# Substitutions in a minibinder against a bacterial DUF1971 protein

The target is a bacterial DUF1971 domain-containing protein, or possibly one domain of it.

Target sequence: MAKELICYKRMPVWTADRLPQMFREKHNTKVGTWGKLTVLKGQLKFFELNEDGSVIAEHLFSAGSESPFVEPQSWHRVEAASDDLECFLEFYCTPEDYFSKNTI

Starting minibinder, 81 residues: QVPVRYRDLLAELARRHGIPVREFFVRLARAVSRSPEGPEAMANPRRLTRLIARLIERDLGNPALARDYLRAVRELRRARQ

Predicted structure:
Amino acid sequence: MAKELICYKRMPVWTADRLPQMFREKHNTKVGTWGKLTVLKGQLKFFELNEDGSVIAEHLFSAGSESPFVEPQSWHRVEAASDDLECFLEFYCTPEDYFSKNTI
Amino acid sequence: QVPVRYRDLLAELARRHGIPVREFFVRLARAVSRSPEGPEAMANPRRLTRLIARLIERDLGNPALARDYLRAVRELRRARQ
Repeated sequence: MAKELICYKRMPVWTADRLPQMFREKHNTKVGTWGKLTVLKGQLKFFELNEDGSVIAEHLFSAGSESPFVEPQSWHRVEAASDDLECFLEFYCTPEDYFSKNTI
Repeated sequence: QVPVRYRDLLAELARRHGIPVREFFVRLARAVSRSPEGPEAMANPRRLTRLIARLIERDLGNPALARDYLRAVRELRRARQ
């Protein structure tokens, strides 16, 4: 069941030594928010986590590979897997939610 | 009084105009997100109002809905004063 998702925010490009601490520690996305990580150069390691921080799975994302959407509320963290990493994060929502915080 | 959200007004108007609400929002959200004006407009209610009306009229081809939308926004803002 494919959802139509609209990007509502794009973060700046990060290098290996500038990955925000919040993303390198256990965290989750908000209800109704999907994440998409794009690796422009190098490699990024993505950890799927249980709420207690134990690792469910590890994934290596490389430049030129498709990255899956990070599902809402899923626990995860990332770390640079190469010194030349360049990547960015985008946030997506459903079309109906795109306007959900705007009031007249 | 509870502020009226754009989502709620737009859904009501789409229904009144016989447009499937899901399809309407897919088309409108895409148009706004792809517009060069979109990021600034999303932070500015009056700019967002004008951008949405323009995109409904031009991109969705529905000037009647655009007019009803602008009238409704104007009336809601007046009622809040």

The target's site comprises a strand (I6 to R10), the nearby loop residue E4, a helical stretch (P95, E96 and Y98 to K101) and the tail (N102, T103, I104).

All structures and binding changes here come from a model's assessment of predicted interfaces, not from measurement. Each candidate is made from, and compared with, the incumbent, the best design so far. Below, residues belong to the binder unless marked as the target's.

## R7G and S33A

Problem: Is predicted binding stronger or weaker with R7G and S33A?

Solution: Weaker. R7 forms a salt bridge with target D97 and lies against target S100; glycine loses both, though it gains a backbone hydrogen bond to target F99. A33 only grazes target Y98, where serine packed. Lost side-chain contact and glycine's flexibility in a helix may both contribute. The starting design remains the incumbent.

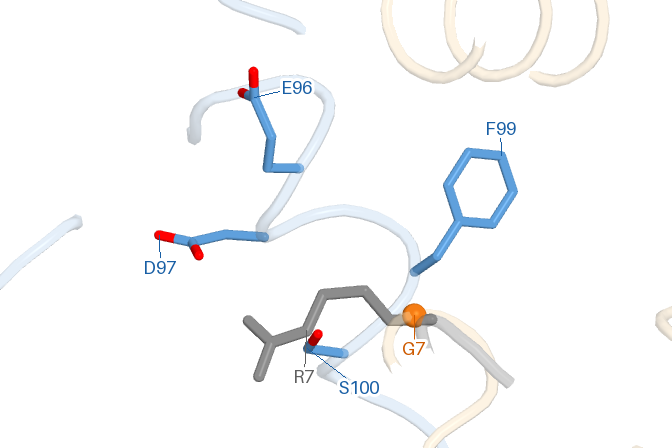
R7G near target D97, F99 and S100, with the old side chain gray, the new orange and target residues blue. In every panel, a dashed line is a polar contact in that particular model; only those that persist from model to model count as bonds in the text.

## S33Y, M42S and R77K

Problem: Do S33Y, M42S and R77K weaken or strengthen the modelled association?

Solution: Neither, so the incumbent stays. Position 33 trades target Y98 for target I6 and C7. S42 hydrogen-bonds to target Y98 but gives up methionine's packing, and K77 loses arginine's contact with target I104. Gains and losses plausibly cancel.

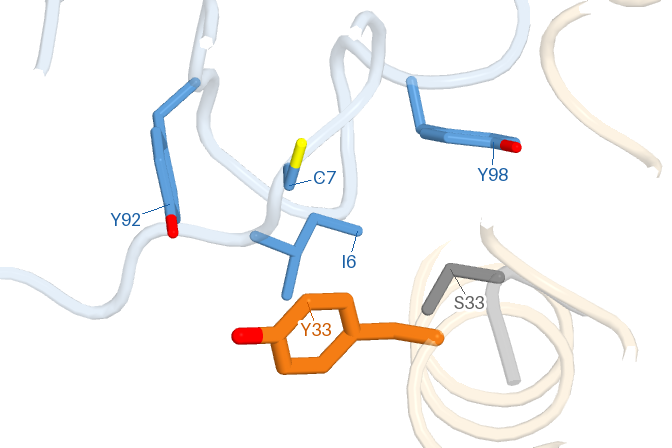
S33Y beside target I6, C7 and Y98.

## Y6V, P39L and N44E

Problem: Do Y6V, P39L and N44E improve predicted binding?

Solution: Yes. In helix 3, P39 has no lasting target contact, whereas leucine lies along target C7, Y8, K9 and R10. V6 keeps the backbone hydrogen bond to target N102 and exchanges target I104 for target F99. Neither residue at loop position 44 engages the target steadily. Covering the strand with a nonpolar side chain seems a likely benefit, though no substitution is isolated. All three carry forward.

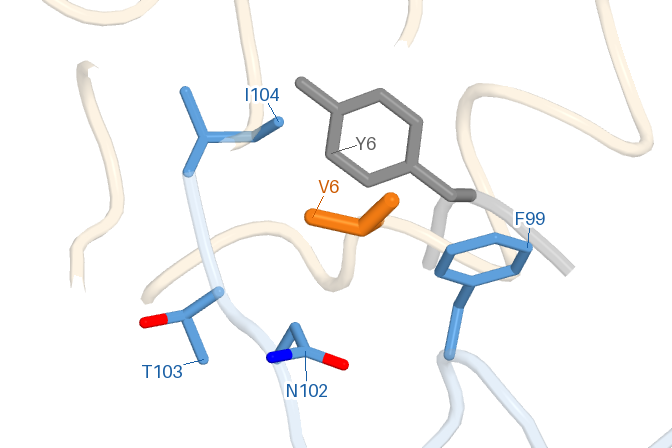
Y6V among target F99, N102, T103 and I104.

## V6T and R7S

Problem: Identify the impact of V6T and R7S on computed binding strength.

Solution: It increases. Threonine, shaped much like valine, still rests against target F99, and its hydroxyl allows added hydrogen bonds to the backbone and side chain of target N102. S7 gives up the salt bridge to target D97 but hydrogen-bonds to target S100. Small hydroxyl side chains in helix 1 appear to suit this polar end of the target's helix. Both join the incumbent.

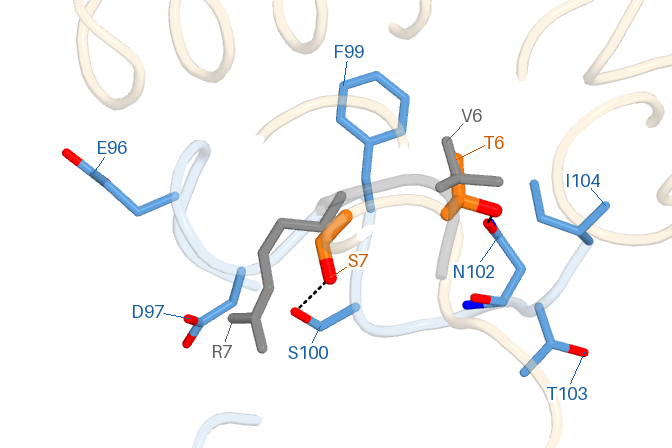
V6T and R7S near target D97, F99, S100 and N102.

## V4Y, T6N and L48Q

Problem: Pick the word for predicted binding after V4Y, T6N and L48Q: stronger or weaker?

Solution: Much weaker. N6 retains only the backbone-to-backbone bond with target N102, losing threonine's packing and other hydrogen bonds. Y4 keeps its backbone bond to target I104 but stops packing there. Q48 adds a hydrogen bond to target N102, apparently too little to offset the looser fit. The incumbent stands.

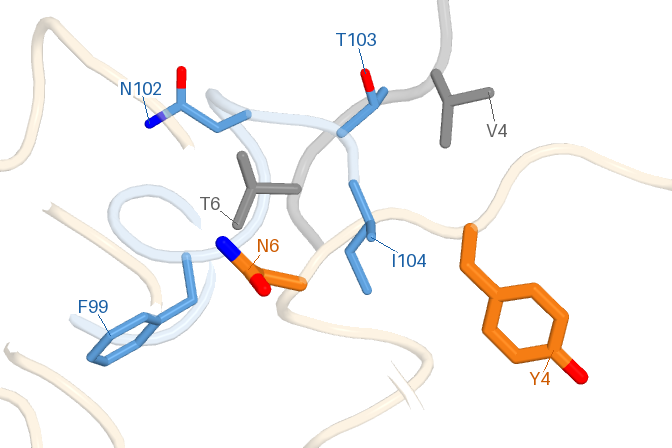
T6N and V4Y near target F99, N102 and I104.

## A29F and P45H

Problem: Are A29F and P45H expected to weaken or strengthen the association?

Solution: They weaken it greatly and are dropped. A29, in helix 2, nestles against target P95, Y98 and F99, while P45 only brushes target T103. The candidate cannot be placed reliably, so its contacts are unknown. A phenyl ring may simply not fit where alanine's methyl sits.

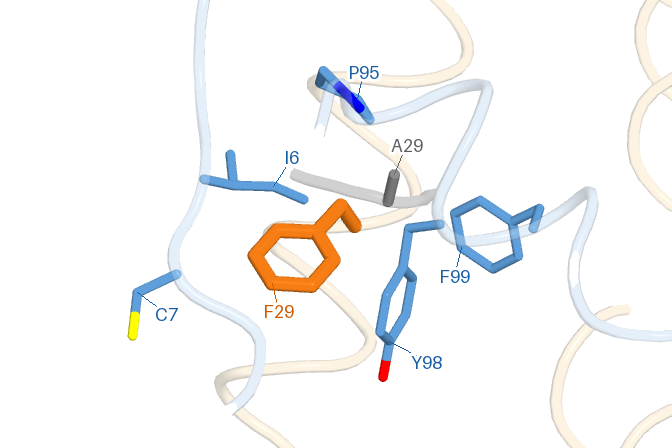
A29F with target P95, Y98 and F99.

## S7R and L39P

Problem: Does restoring two starting residues, through S7R and L39P, improve modelled binding?

Solution: No, it makes it far worse. R7 recovers the salt bridge to target D97 but loses serine's hydrogen bonds to target F99 and S100. P39 lets go of the target strand, and T6 loses a hydrogen bond to target N102. The charge pair seems unable to repay these losses, and the incumbent holds.

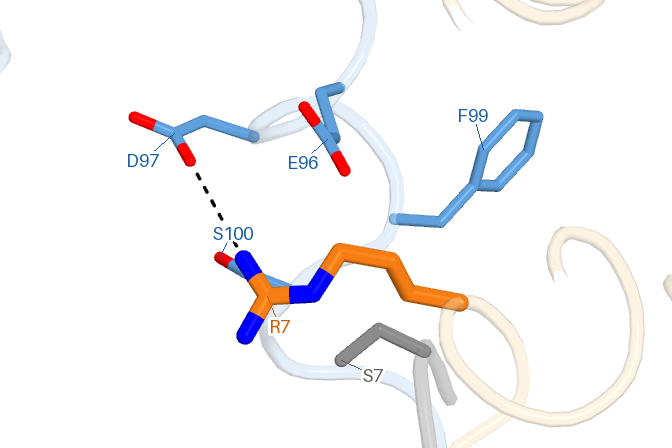
S7R beside target D97, F99 and S100.

## T6V and S33A

Problem: What do T6V and S33A do to predicted binding strength?

Solution: It decreases, so neither is kept. V6 still packs against target F99 and N102 but lacks the hydroxyl for threonine's extra hydrogen bonds. Neighbouring S7 also loses its bonds to target F99 and S100. A33 touches target I6 and Y98 as serine does, making position 6 the likelier cause.

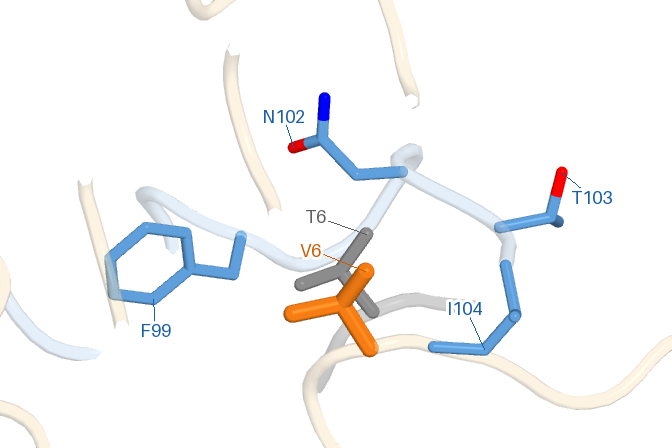
T6V near target F99, N102 and T103.

## V32I and L39P

Problem: Is the computed binding of the V32I, L39P candidate stronger or weaker?

Solution: Much weaker. I32 preserves valine's contacts with target Y98 and F99, but P39 reaches only target C7, leaving target Y8, K9 and R10. Proline's compact ring probably cannot span the strand, although added bulk at 32 may also matter. The incumbent is unchanged.

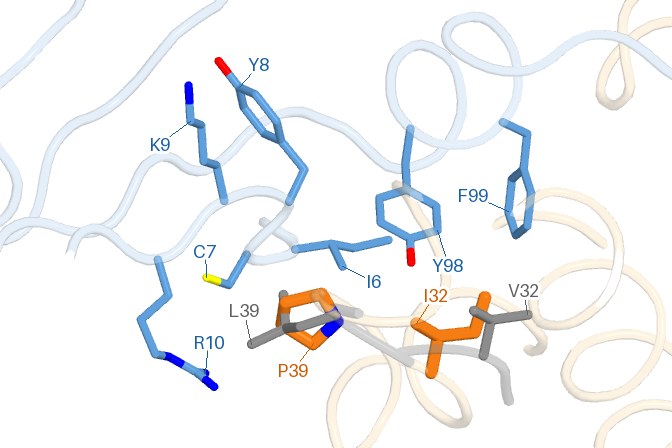
L39P and V32I with target C7 to R10, Y98 and F99.

## L10V and R30E

Problem: Do L10V and R30E strengthen or weaken the predicted association?

Solution: They weaken it. The shorter V10 no longer reaches target F99. R30E replaces a salt bridge to target E4 with a negative charge beside that same glutamate. Lost hydrophobic contact, repulsion or both could be responsible, and neither substitution is retained.

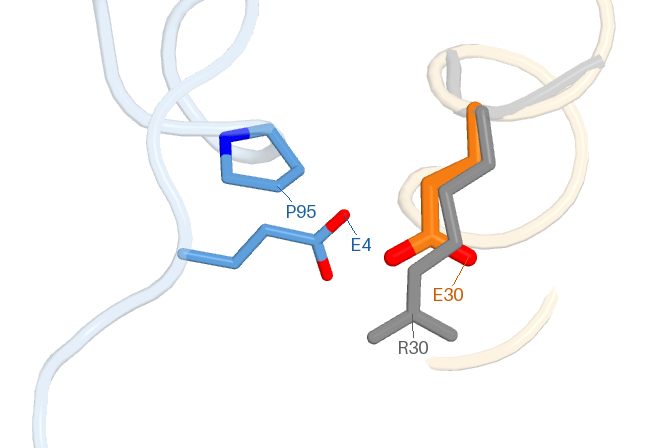
R30E beside target E4 and P95.

## T6R and M42F

Problem: Are T6R and M42F expected to improve binding?

Solution: No, they worsen it. R6 still hydrogen-bonds to target N102 and reaches target I104, but loses contact with target F99 and threonine's extra bond to the target backbone. F42 adds target Y8 and K101 to its contacts. That wider reach may not make up for threonine's close fit. The incumbent stays.

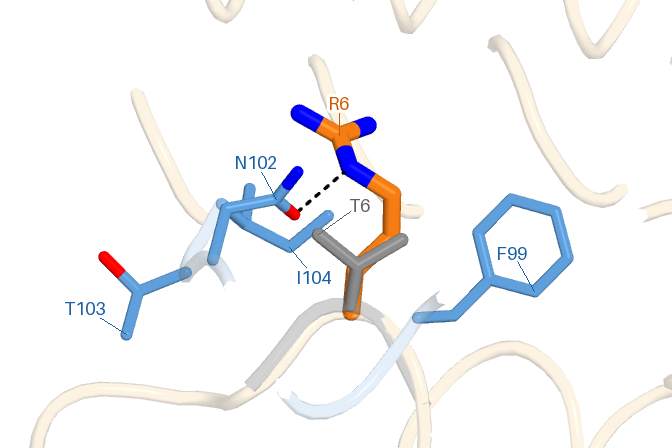
T6R among target F99, N102 and I104.

## L39F and L48V

Problem: Identify the effect of L39F and L48V on modelled binding strength.

Solution: It falls sharply, and both are discarded. In the incumbent, L39 covers the target strand and L48 meets target N102. No trustworthy arrangement emerges for this candidate, so contacts cannot explain the result. A rigid ring at 39 or a shorter branch at 48 might spoil the fit.

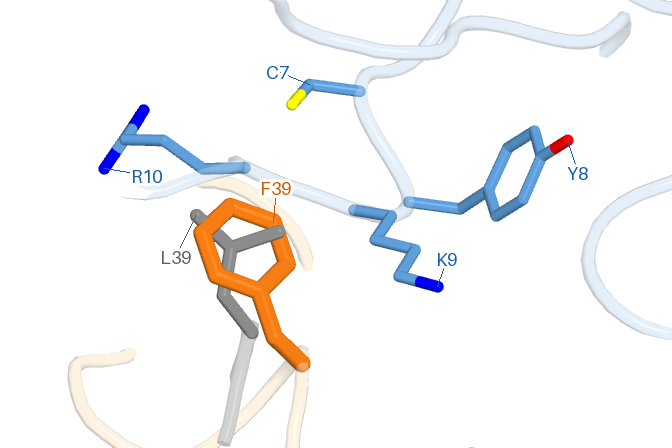
L39F with target C7, Y8, K9 and R10.

## T6I, L39E and R80K

Problem: Stronger or weaker: which describes predicted binding with T6I, L39E and R80K?

Solution: Weaker, by a wide margin. I6 packs along the target's tail but has no hydroxyl to offer target N102. E39 merely skims target K9, forming no salt bridge despite the strand's positive charges. K80 loses arginine's hydrogen bond to the backbone of target I104. Any of these could contribute; none carries forward.

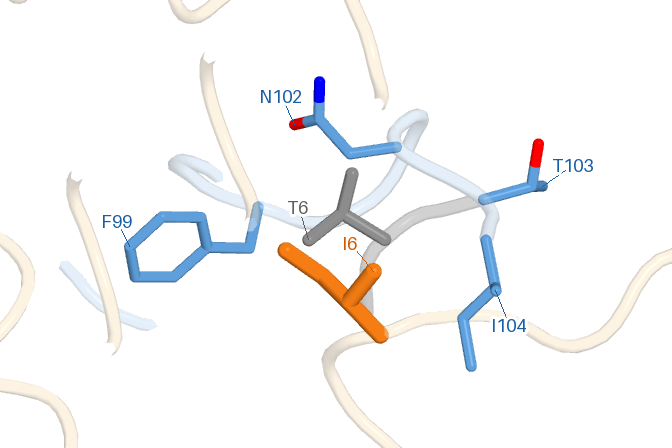
T6I near target F99, N102, T103 and I104.

## L10F and L39K

Problem: Do L10F and L39K weaken or strengthen the computed association?

Solution: They weaken it greatly. F10 stays against target F99, whereas K39 makes no sustained target contact. Lysine's charge is probably unwelcome beside target K9 and R10, but glutamate also loses the strand, which suggests that leucine's nonpolar packing matters more than the sign of the charge. The incumbent remains.

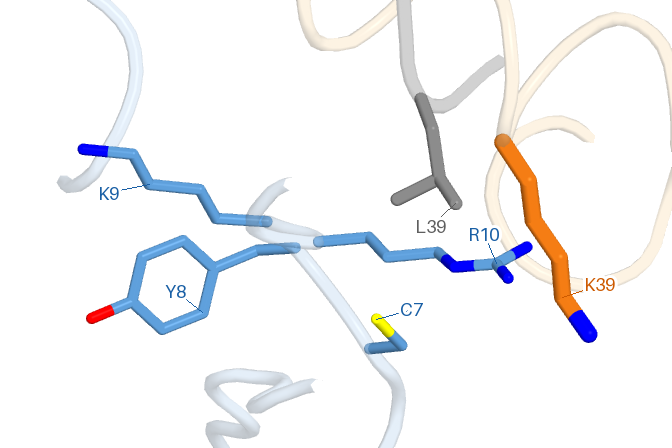
L39K with target C7, Y8, K9 and R10.

## R5L, L28A and S33E

Problem: Does combining R5L, L28A and S33E improve predicted binding?

Solution: No, it makes it worse. Position 5 stays marginal, A28 still touches target F99, and E33 leaves target Y98 while hydrogen-bonding to the backbone of target C7. T6 loses a bond to target N102. The contacts give no clear cause, though alanine presumably covers less of target F99 than leucine does. The candidate is set aside.

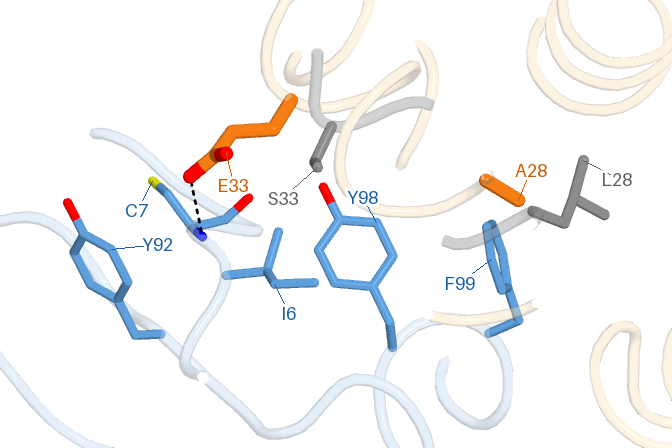
S33E and L28A near target I6, C7, Y98 and F99.

## T6L, L10Y and R77V

Problem: How do T6L, L10Y and R77V affect expected binding strength?

Solution: It drops steeply. L6 touches only target I104, losing even the backbone bond to target N102, and S7 separates from target F99. Y10 maintains contact with target F99, while position 77 remains peripheral. Leucine may dislodge the start of helix 1, though tyrosine's bulk could share the blame. The incumbent holds.

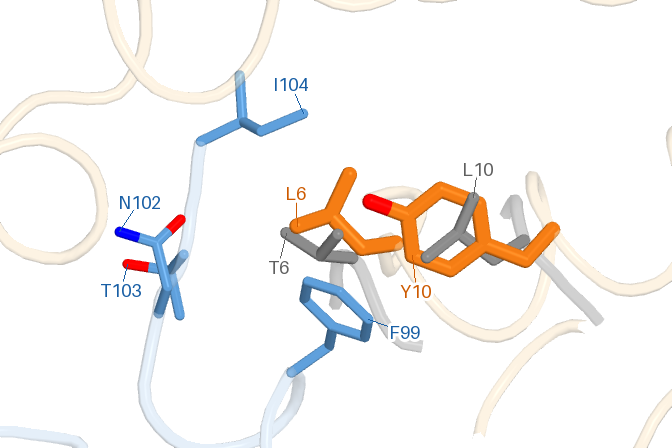
T6L and L10Y with target F99, N102 and I104.

## L28M, L39H and R80L

Problem: Is modelled binding stronger or weaker after L28M, L39H and R80L?

Solution: Far weaker. M28 keeps target F99, but H39 retains only target R10 from the strand, and L80 cannot make arginine's hydrogen bond to target I104. Loosening both the strand and the tail is a plausible explanation. None is adopted.

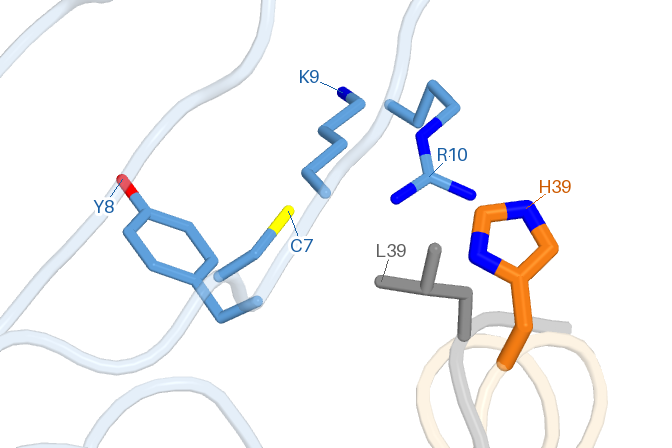
L39H beside target C7, Y8, K9 and R10.

## S7N, A29Y and V32I

Problem: Are S7N, A29Y and V32I predicted to strengthen or weaken the association?

Solution: They weaken it severely, leaving the incumbent in place. S7, A29 and V32 all touch target F99, and each replacement is larger. The modelled complex is too uncertain to show new contacts. Crowding at 29 would fit the similar result with phenylalanine, but neither ring is tested alone.

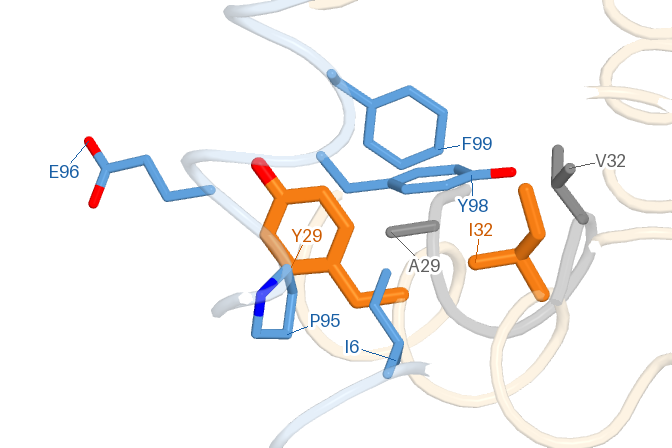
A29Y and V32I with target P95, Y98 and F99.

## The final design and what the target wants

The best design overall is the V6T, R7S candidate. It differs from the start by Y6T, R7S, P39L and N44E, and its predicted binding is far better, with a confidently modelled interface.

Final sequence: QVPVRTSDLLAELARRHGIPVREFFVRLARAVSRSPEGLEAMAEPRRLTRLIARLIERDLGNPALARDYLRAVRELRRARQ

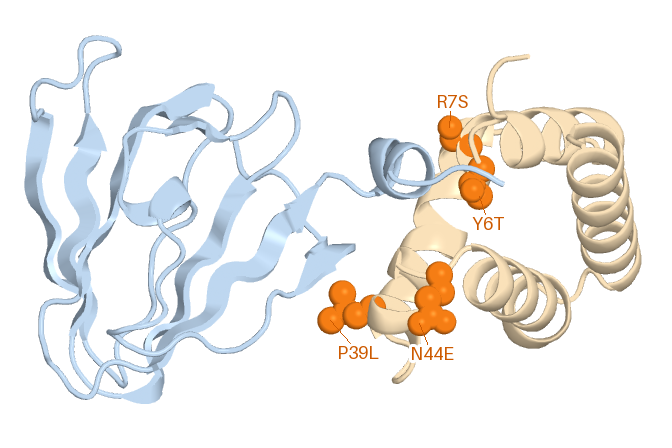
The final complex, with the target pale blue, the binder pale orange and side chains that differ from the start as orange spheres.

Because every candidate combines substitutions, preferences at single positions are inferences. The predictions favor small hydroxyl side chains at the start of helix 1: threonine at 6 for target N102 and serine at 7 for target S100. They favor leucine at 39 across target C7 to R10, and a nonpolar cradle of L10, L28, A29, V32 and I52 around target F99. At the edges, they favor arginine at 30 for target E4 and at 80 for the backbone of target I104. E44 has no evident interface role.

The predictions argue against aromatic rings at 29, a negative charge at 30, shorter side chains at 10 and 28, and removing the hydroxyls at 6 and 7. Above all, they favor leaving L39 in place: every candidate replacing it with proline, a charged residue or an aromatic ring has far weaker predicted binding.